Biochemist: How does a small helical protein grip a surface where greasy side chains lie among charged ones, and pay for the water it displaces? Our target is GTP cyclohydrolase 1.

Target sequence: MATVNGDHTTNNIKAKKPRPLLARTWSENYEIKDVEVPGSPQTPRTSTTPGHENCTFHHDLELDHRPPTREDMLPEMSRSYKLLLASLGENPERQGLLKTPERAAKAMLFFTKGYDQSLEEVLNDAIFDEDHDEMVVVKDIEMFSMCEHHLVPFYGKVSIGYLPCGKILGLSKLARIVEIYSRRLQVQERLTKQIAVAVTKAVQPAGVAVIVEGTHMCMVMRGVQKINSKTVTSTMLGVFRDDPKTREEFLNLVQSK

Starting minibinder: GRLPLPEMLRRLRKFFRKLRAFLKRNGFTDEEVNDFKRMMYFAHIRKIYPEFTEEMFDKFLKS

Predicted complex (target, then binder):
């Protein structure tokens, strides 16, 4: 059994295939929602907000969150930013600020476009049947996101490992998964968990590991976390959670020069 | 302890260069990037550094 990504764990036995985290594909089976992903919380359904009838907050399993009102939101968001300027004591009609509300709204809509994207549509043609069972690792995927607490950007790097169990992703699609969930109002821990769950849904692996290293400038500006300006979060699922040797191999590959 | 203002601005400039590069390759103009930076960060800076003026921010954005 040949290694795919330079891992020198050897030995080529189909009888050693890793067991997938999920017993079924995600294509259309409602029963998959009843199978709990290890470490994921249960979420009651309490929202009455249009487009949020199936979400309570930004729950780890809320991968298909789609607000129904994103189209044509630019004028409304621009008006809100104009009101914000006035509330700050500025004259929104002065020449230097005339286009500021629209420009800020355009950028905010870009930073939240992940709500408009479907995991299924992004992955449609990039899942391959492969009889490879060596660990796949992609490291240092660039990430820009929006902090839901301060409504300012944060950025960093995402490293993903998974142990295939009959299916692999095209490597560019891991970056697309990161894009979907980072282009939302986010908390770094939730972003980390959502990426791990999305990879699990995409290829039903024996396990997933995700590490996010983020820089949050609002904390750096305040001096609260001067020395530790980077925040690191991780999610380990399946064999990465249960087998220290698998977890150590991933960490060594991510830390390698 | 808050950072001295010049040090905070040096660190923010590094972040702003990354943010600008990201937004530019996603189709934003420099004017759009600077207006977004103002709307998102000026109030945060003022909260920590009340002496920081809009004129100082405009100068900082141009550098």
């Amino acid at each position: 059994m040949a290694t795919v990504n330079g891992d020198h764990t050897t030995n080529n036995i189909k009888a050693k295939k890793p067991r997938p985290l999920l017993a079924r594909t995600w294509s259309e089976n409602y029963e998959i929602k009843d199978v709990e992903v290890p470490g994921s919380p249960q979420t009651p359904r309490t929202s009455t907000t249009p487009g949020h009838e199936n979400c309570t907050f930004h729950h780890d399993l809320e991968l298909d969150h789609r607000p129904p009102t994103r189209e044509d939101m630019l004028p409304e968001m621009s008006r809100s930013y104009k009101l914000l300027l006035a509330s700050l004591g500025e004259n929104p009609e002065r020449q230097g600020l005339l286009k500021t509300p629209e420009r800020a709204a355009k950028a905010m809509l870009f930073f939240t476009k992940g709500y408009d994207q479907s995991l299924e549509e992004v992955l449609n043609d990039a899942i391959f049947d492969e009889d490879h069972d060596e660990m796949v690792v992609v490291k240092d995927i660039e990430m820009f996101s929006m902090c839901e607490h301060h409504l300012v950007p944060f950025y960093g790097k995402v490293s993903i490992g998974y142990l295939p169990c009959g299916k692999i992703l095209g490597l560019s699609k891991l970056a697309r998964i990161v894009e979907i969930y980072s282009r939302r109002l986010q908390v770094q821990e939730r972003l980390t968990k959502q990426i791990a769950v999305a990879v699990t849904k995409a290829v039903q692996p024996a396990g997933v590991a995700v590490i996010v290293e983020g820089t949050h400038m609002c904390m750096v500006m305040r001096g609260v976390q001067k020395i530790n300006s980077k925040t690191v979060t991780s999610t380990m699922l399946g064999v990465f959670r249960d087998d220290p040797k698998t977890r150590e191999e991933f960490l060594n590959l991510v830390q390698s020069k | 302890g808050r950072l001295p203002l010049p040090e905070m601005l040096r660190r923010l400039r590094k972040f702003f260069r990354k943010l600008r590069a990201f937004l530019k390759r996603n189709g934003f103009t420099d004017e759009e990037v600077n207006d977004f930076k103002r709307m998102m960060y000026f109030a945060h800076i003022r909260k920590i550094y009340p002496e920081f003026t809009e004129e100082m921010f405009d100068k900082f954005l141009k550098s």

Structural biologist: The starting binder lays two helices across that surface, with a third at the edge. All structures and binding effects here are computed predictions, not measurements.

Biochemist: What does F15L/E31I/E32D/M39K in the binder do to the predicted strength of the complex?

Structural biologist: It weakens it greatly, leaving no reliable pose. M39, in the second helix, originally nestles among target Y81, L84, L85, T100 and A104, where burying a lysine charge is plausibly costly. But F15 against target P153, Y155 and M217, and the glutamates beside target R103, change too, so the blame is shared or hidden.

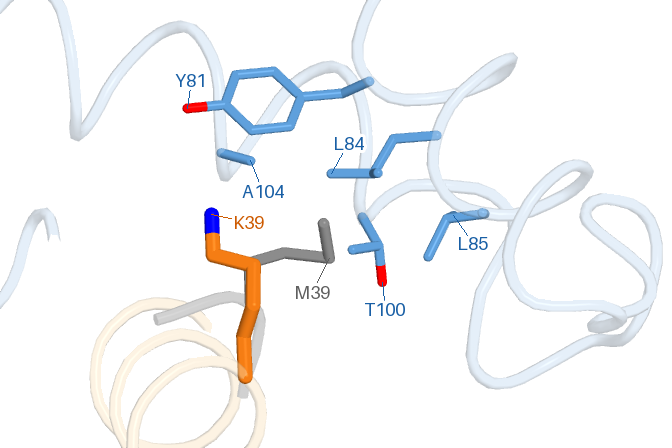
M39K near target Y81, L84 and L85, with the old side chain gray, the new one orange and target residues blue. Throughout, dashed lines are the polar contacts of just the one model drawn; the text follows the consensus of the predictions, so the two can differ.

Biochemist: Is predicted binding diminished in the R25Q/E31D/F36G/I48F variant?

Structural biologist: Yes, severely; the binder cannot be placed with confidence. Glycine removes the ring that F36 sets against target A107, F111, M146 and P153, and tends to destabilize helices. Glutamine also cannot keep R25's salt bridge to target E142. Either could contribute.

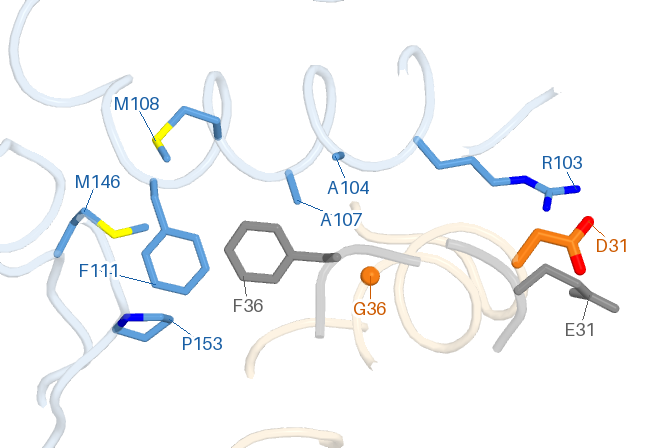
F36G and E31D laid onto the earlier pose, near target R103, A107 and F111.

Biochemist: Is I48→W likely to harm binding?

Structural biologist: No, it is likely neutral. I48, late in the second helix, touches target M221 and R222; tryptophan touches only R222. The extra bulk seems to buy nothing, and the starting sequence remains the working design.

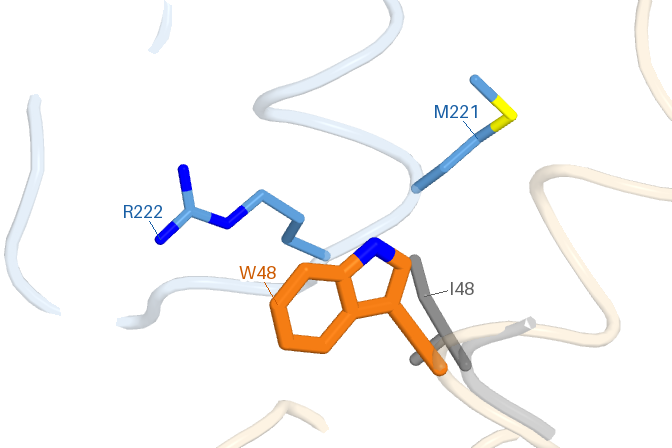
I48→W beside target M221 and R222.

Biochemist: What does F28→L do to the modelled complex?

Structural biologist: It weakens it. From the loop between the first two helices, F28 spans target K106, A107 and F110. Leucine keeps only A107, and a new contact between binder F36 and target M108 does not compensate. The ring's breadth probably matters, since leucine is also hydrophobic.

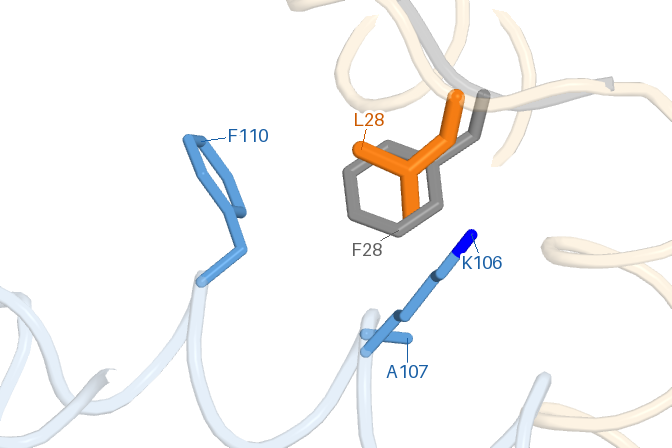
F28→L beside target K106, A107 and F110.

Biochemist: Is computed binding diminished with L23Y/E32I?

Structural biologist: Yes, greatly. At position 23, in the first helix, tyrosine keeps leucine's contacts with target F110 and F111 and adds a hydrogen bond to the A107 backbone. Yet binder F28 loses target K106 and A107, perhaps through crowding, and Y41 loses its hydrogen bond to the target's P153 backbone. Isoleucine also abolishes E32's salt bridge with target K106.

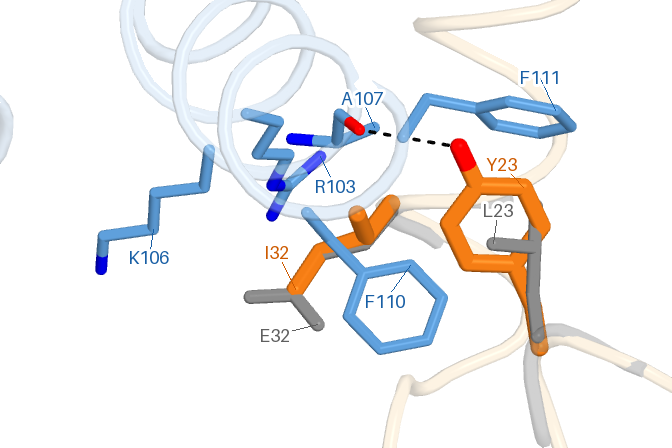
L23Y and E32I near target R103, K106, A107, F110 and F111.

Biochemist: Is E32→Q likely to be harmful?

Structural biologist: Yes, likely harmful. Glutamine has nearly the same shape and still touches target R103, but all contact with K106 goes. This single substitution suggests that the negative charge itself is useful beside these basic target residues.

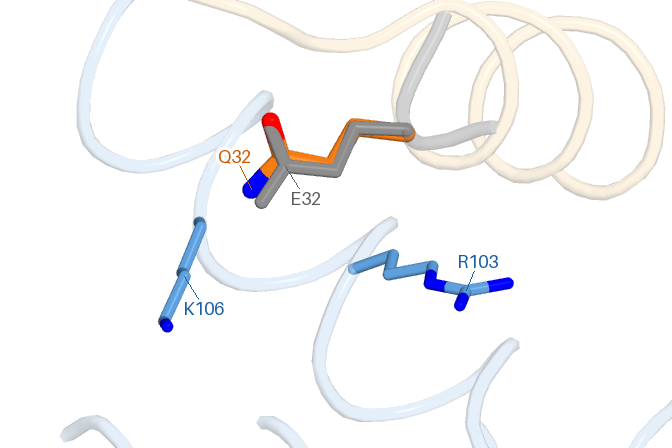
E32→Q beside target R103 and K106.

Biochemist: What does L3V/F15Y/L19M/E32S do to predicted affinity?

Structural biologist: It lowers it. Serine again forfeits the bridge to target K106. In the first helix, M19 keeps target P153 but loses leucine's contacts with F111 and F144. Y15 hydrogen-bonds to the P153 backbone while binder Y41 stops doing so, an exchange rather than a gain. Position 3 shifts from target K226 to G223. The individual costs cannot be separated.

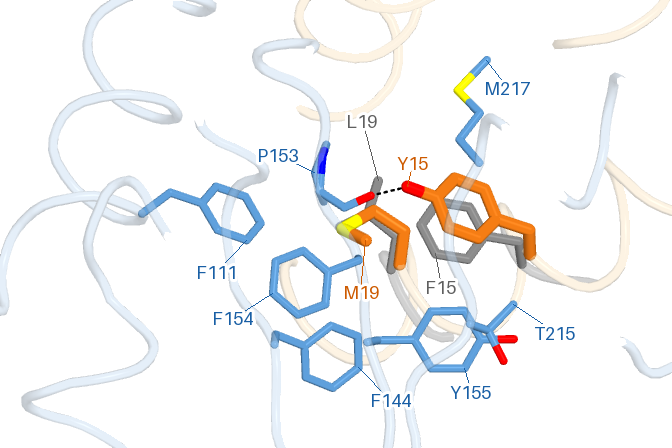
F15Y and L19M near target F111, F144, P153, Y155 and M217.

Biochemist: Is binding expected to be diminished in F15M/F28W/F36R/I48Q?

Structural biologist: Yes, drastically, and no dependable complex emerges. Arginine brings charge into F36's hydrophobic seat, not far from target R103 and K106. That is a reasonable suspect, although the rings at 15 and 28 are replaced as well.

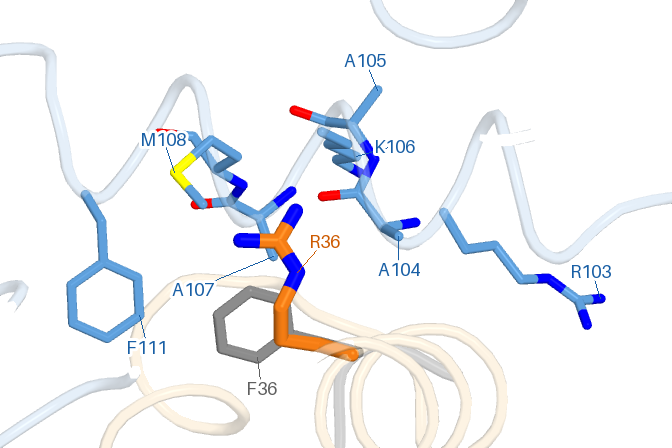
F36→R laid onto the earlier pose, near target R103, K106, A107 and F111.

Biochemist: Is Y41→F likely to hurt?

Structural biologist: No, likely neutral. Phenylalanine, in the second helix, gives up the hydrogen bond to target P153, retains contact with V152, P153 and M221, and adds M217. The hydroxyl looks dispensable, so losing that bond probably does not explain the earlier setbacks. The working design is still the original.

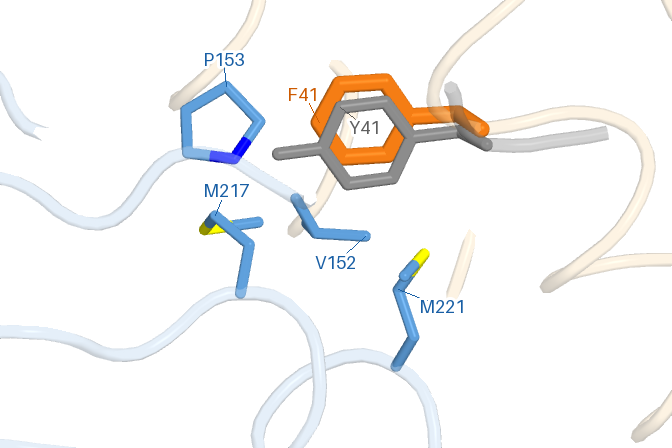
Y41→F among target V152, P153, M217 and M221.

Biochemist: What does M8F/R11E/F22Y/F36Y do to computed binding strength?

Structural biologist: It reduces it. F8 adds target M217 to M221, but position 11 moves from target V220 to I227, Y22 loses target R183, and Y36 loses target M146. A hydroxyl may be awkward in the nonpolar surroundings of position 36, though this variant cannot establish that.

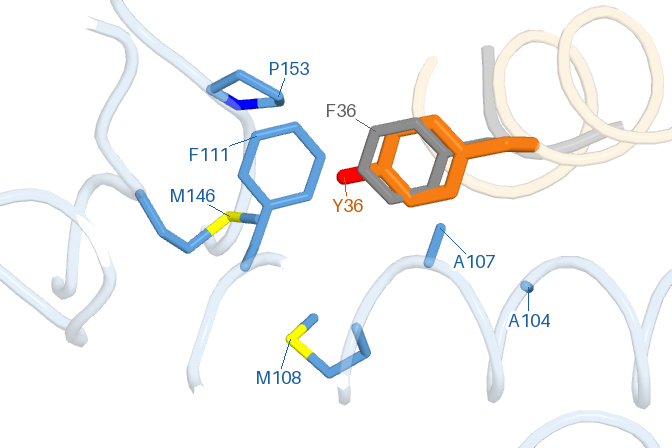
F36→Y near target A107, F111, M146 and P153.

Biochemist: Is predicted binding diminished by E31W/F36A?

Structural biologist: Yes, sharply, with no trustworthy placement. Alanine suits a helix, unlike glycine, yet cannot fill the space F36 occupies. Lost hydrophobic contact would fit every replacement of F36 so far, but tryptophan beside target R103 could also be responsible here.

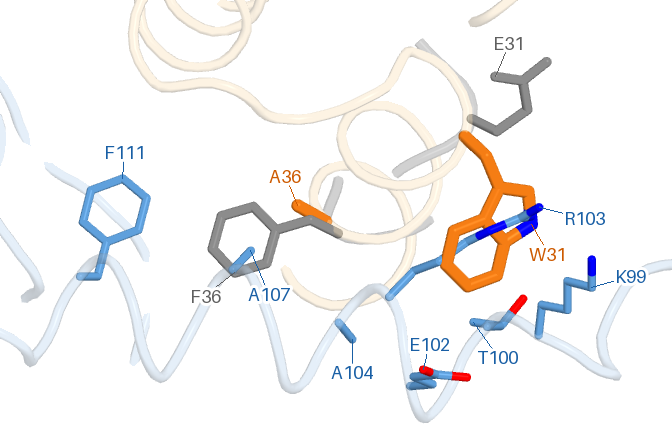
F36A and E31W laid onto the earlier pose, near target R103, A107 and F111.

Biochemist: Is E7L/M8Y/F22E/E31Y likely to be harmful?

Structural biologist: Yes, likely very harmful; the binding mode becomes uncertain. E7 has no stable target partner, whereas F22 lies against target F110, F111, F144 and R183. Glutamate there would put a charge among aromatic rings, which may be costly, though the accompanying substitutions cloud the attribution.

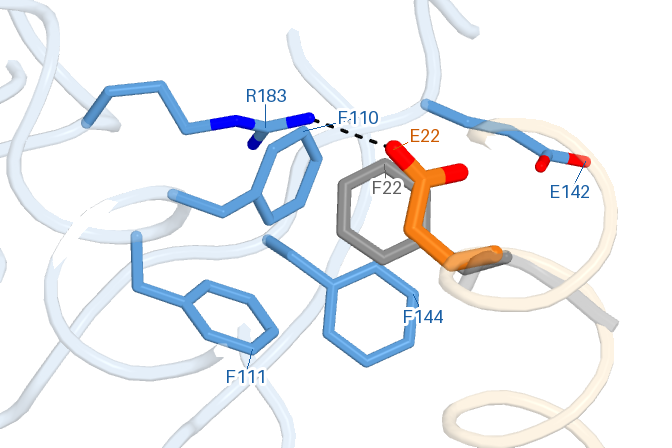
F22→E near target F110, F111, F144 and R183.

Biochemist: What does M8→W do to the predicted strength of the complex?

Structural biologist: It strengthens it. Early in the first helix, methionine touches target M221; tryptophan instead rests against V220 and hydrogen-bonds to its backbone, presumably through the indole NH. Binder L3 gains a backbone hydrogen bond with target G223, and F15 and F16 gain target T215 and M217. Contacts with target F144, M146 and Y81 slip, but firmer anchoring at this end may outweigh them. This becomes the working design.

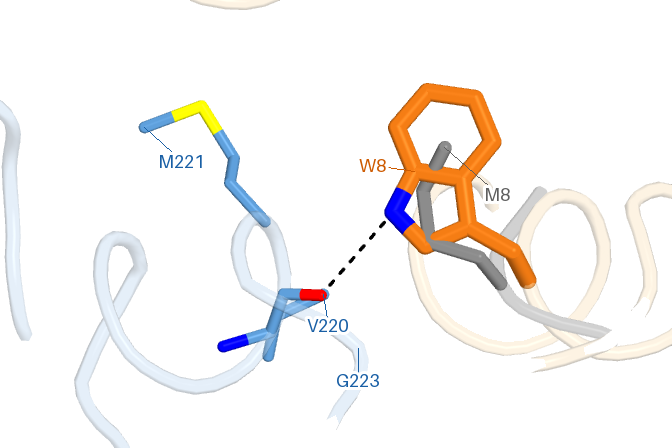
M8→W beside target V220, M221 and G223.

Biochemist: Is modelled binding diminished when F42L/M56E is added?

Structural biologist: No, it is enhanced, and both are carried forward. F42, in the second helix, touches target L85, E90 and L97, while leucine keeps only E90. Position 56, in the third helix, has no lasting target contact either way. Binder L19 regains target F144, but D35 loses its hydrogen bond to target T100. The contacts do not explain the gain.

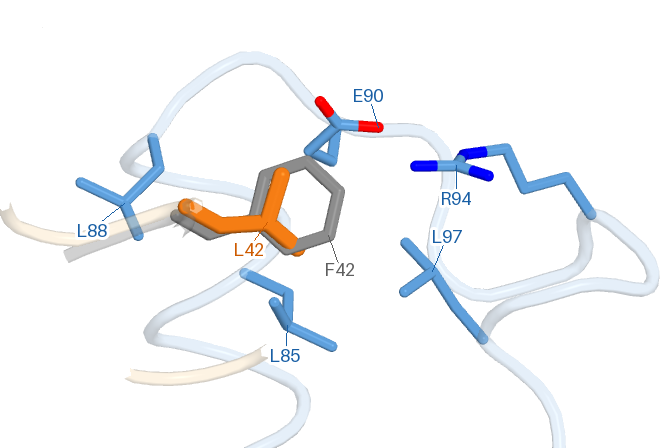
F42→L near target L85, E90 and L97.

Biochemist: Is W8M/K37M/M40I/A43V likely to harm binding?

Structural biologist: No, it is likely beneficial, and becomes the working design. Position 8 returns to target M221, surrendering its hydrogen bond. In the second helix, A43 only grazes target L88, whereas valine reaches L84. I40 keeps target V152 and M217 but drops P153, and position 37 stays off the interface. Binder F15 and H44 gain target F154 and H150, while a few other contacts lapse. The branched side chains may fit more snugly, but none earns individual credit, and this does not show that restoring methionine helps.

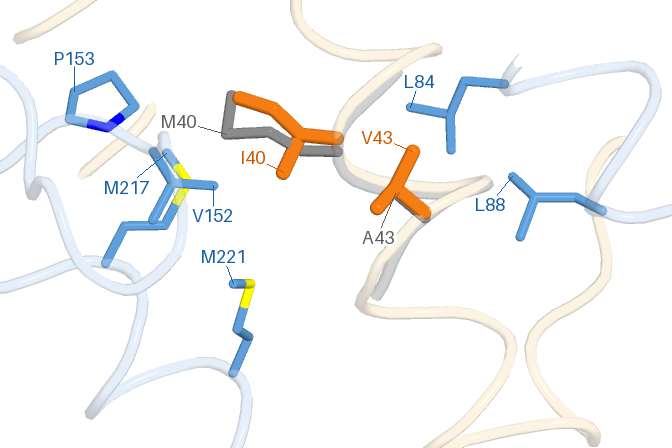
M40I and A43V near target L84, L88, V152 and M217.

Biochemist: What does F22Y/D35E do to predicted affinity?

Structural biologist: Nothing notable, so neither is kept. Y22 retains target F110, F111 and F144 and hydrogen-bonds to R183. E35 trades aspartate's salt bridge with target R103 for a hydrogen bond to T100, while binder E31 takes over the bridge. The polar changes may simply balance.

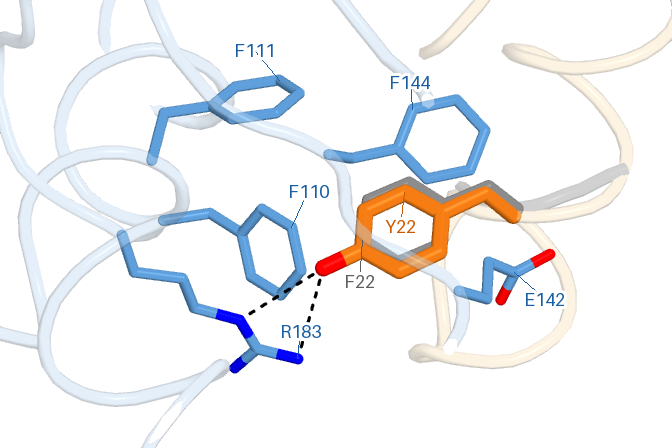
F22→Y near target F110, F111, F144 and R183.

Biochemist: Which design comes out best overall?

Structural biologist: The one carrying K37M/M40I/F42L/A43V/M56E, with methionine back at position 8. Its interface is confidently modelled, and it is predicted to bind far better than the start.

Final sequence: GRLPLPEMLRRLRKFFRKLRAFLKRNGFTDEEVNDFMRMIYLVHIRKIYPEFTEEEFDKFLKS

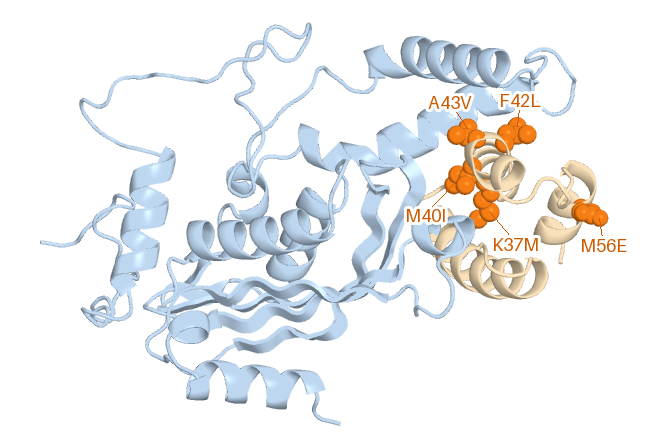
The final complex, with the target pale blue, the binder pale orange and side chains that differ from the start as orange spheres.

Biochemist: So what does this target want from a binder?

Structural biologist: The predictions favor a broad hydrophobic core edged with complementary charges. Binder F15 covers the target's P153, Y155 and M217 region, while L19, F22, L23, F28 and F36 gather around target A107, F110, F111 and F144. The case for a ring is clearest at 28; at 15, 22 and 36 it rests on contacts and combined substitutions.

Along the second helix, they favor aliphatic side chains: M39, L42 and V43 by the target's L84 and L85 patch, and I40 against V152 and M217. At the rim, binder E32 should stay acidic for target K106, and the modelled complex also pairs binder D35, R25, R46 and E54 with target R103, E142, E90 and R94, respectively. Position 8 accommodates methionine or tryptophan, with tryptophan ahead when compared alone, and 41 and 48 show some latitude.

The predictions argue against shrinking F28 or neutralizing E32 and, less directly, against hollowing out position 36 or putting charge at 22, 36 or 39. Nor do they reliably reward an added hydrogen bond, especially when hydrophobic contact or a salt bridge is lost alongside it.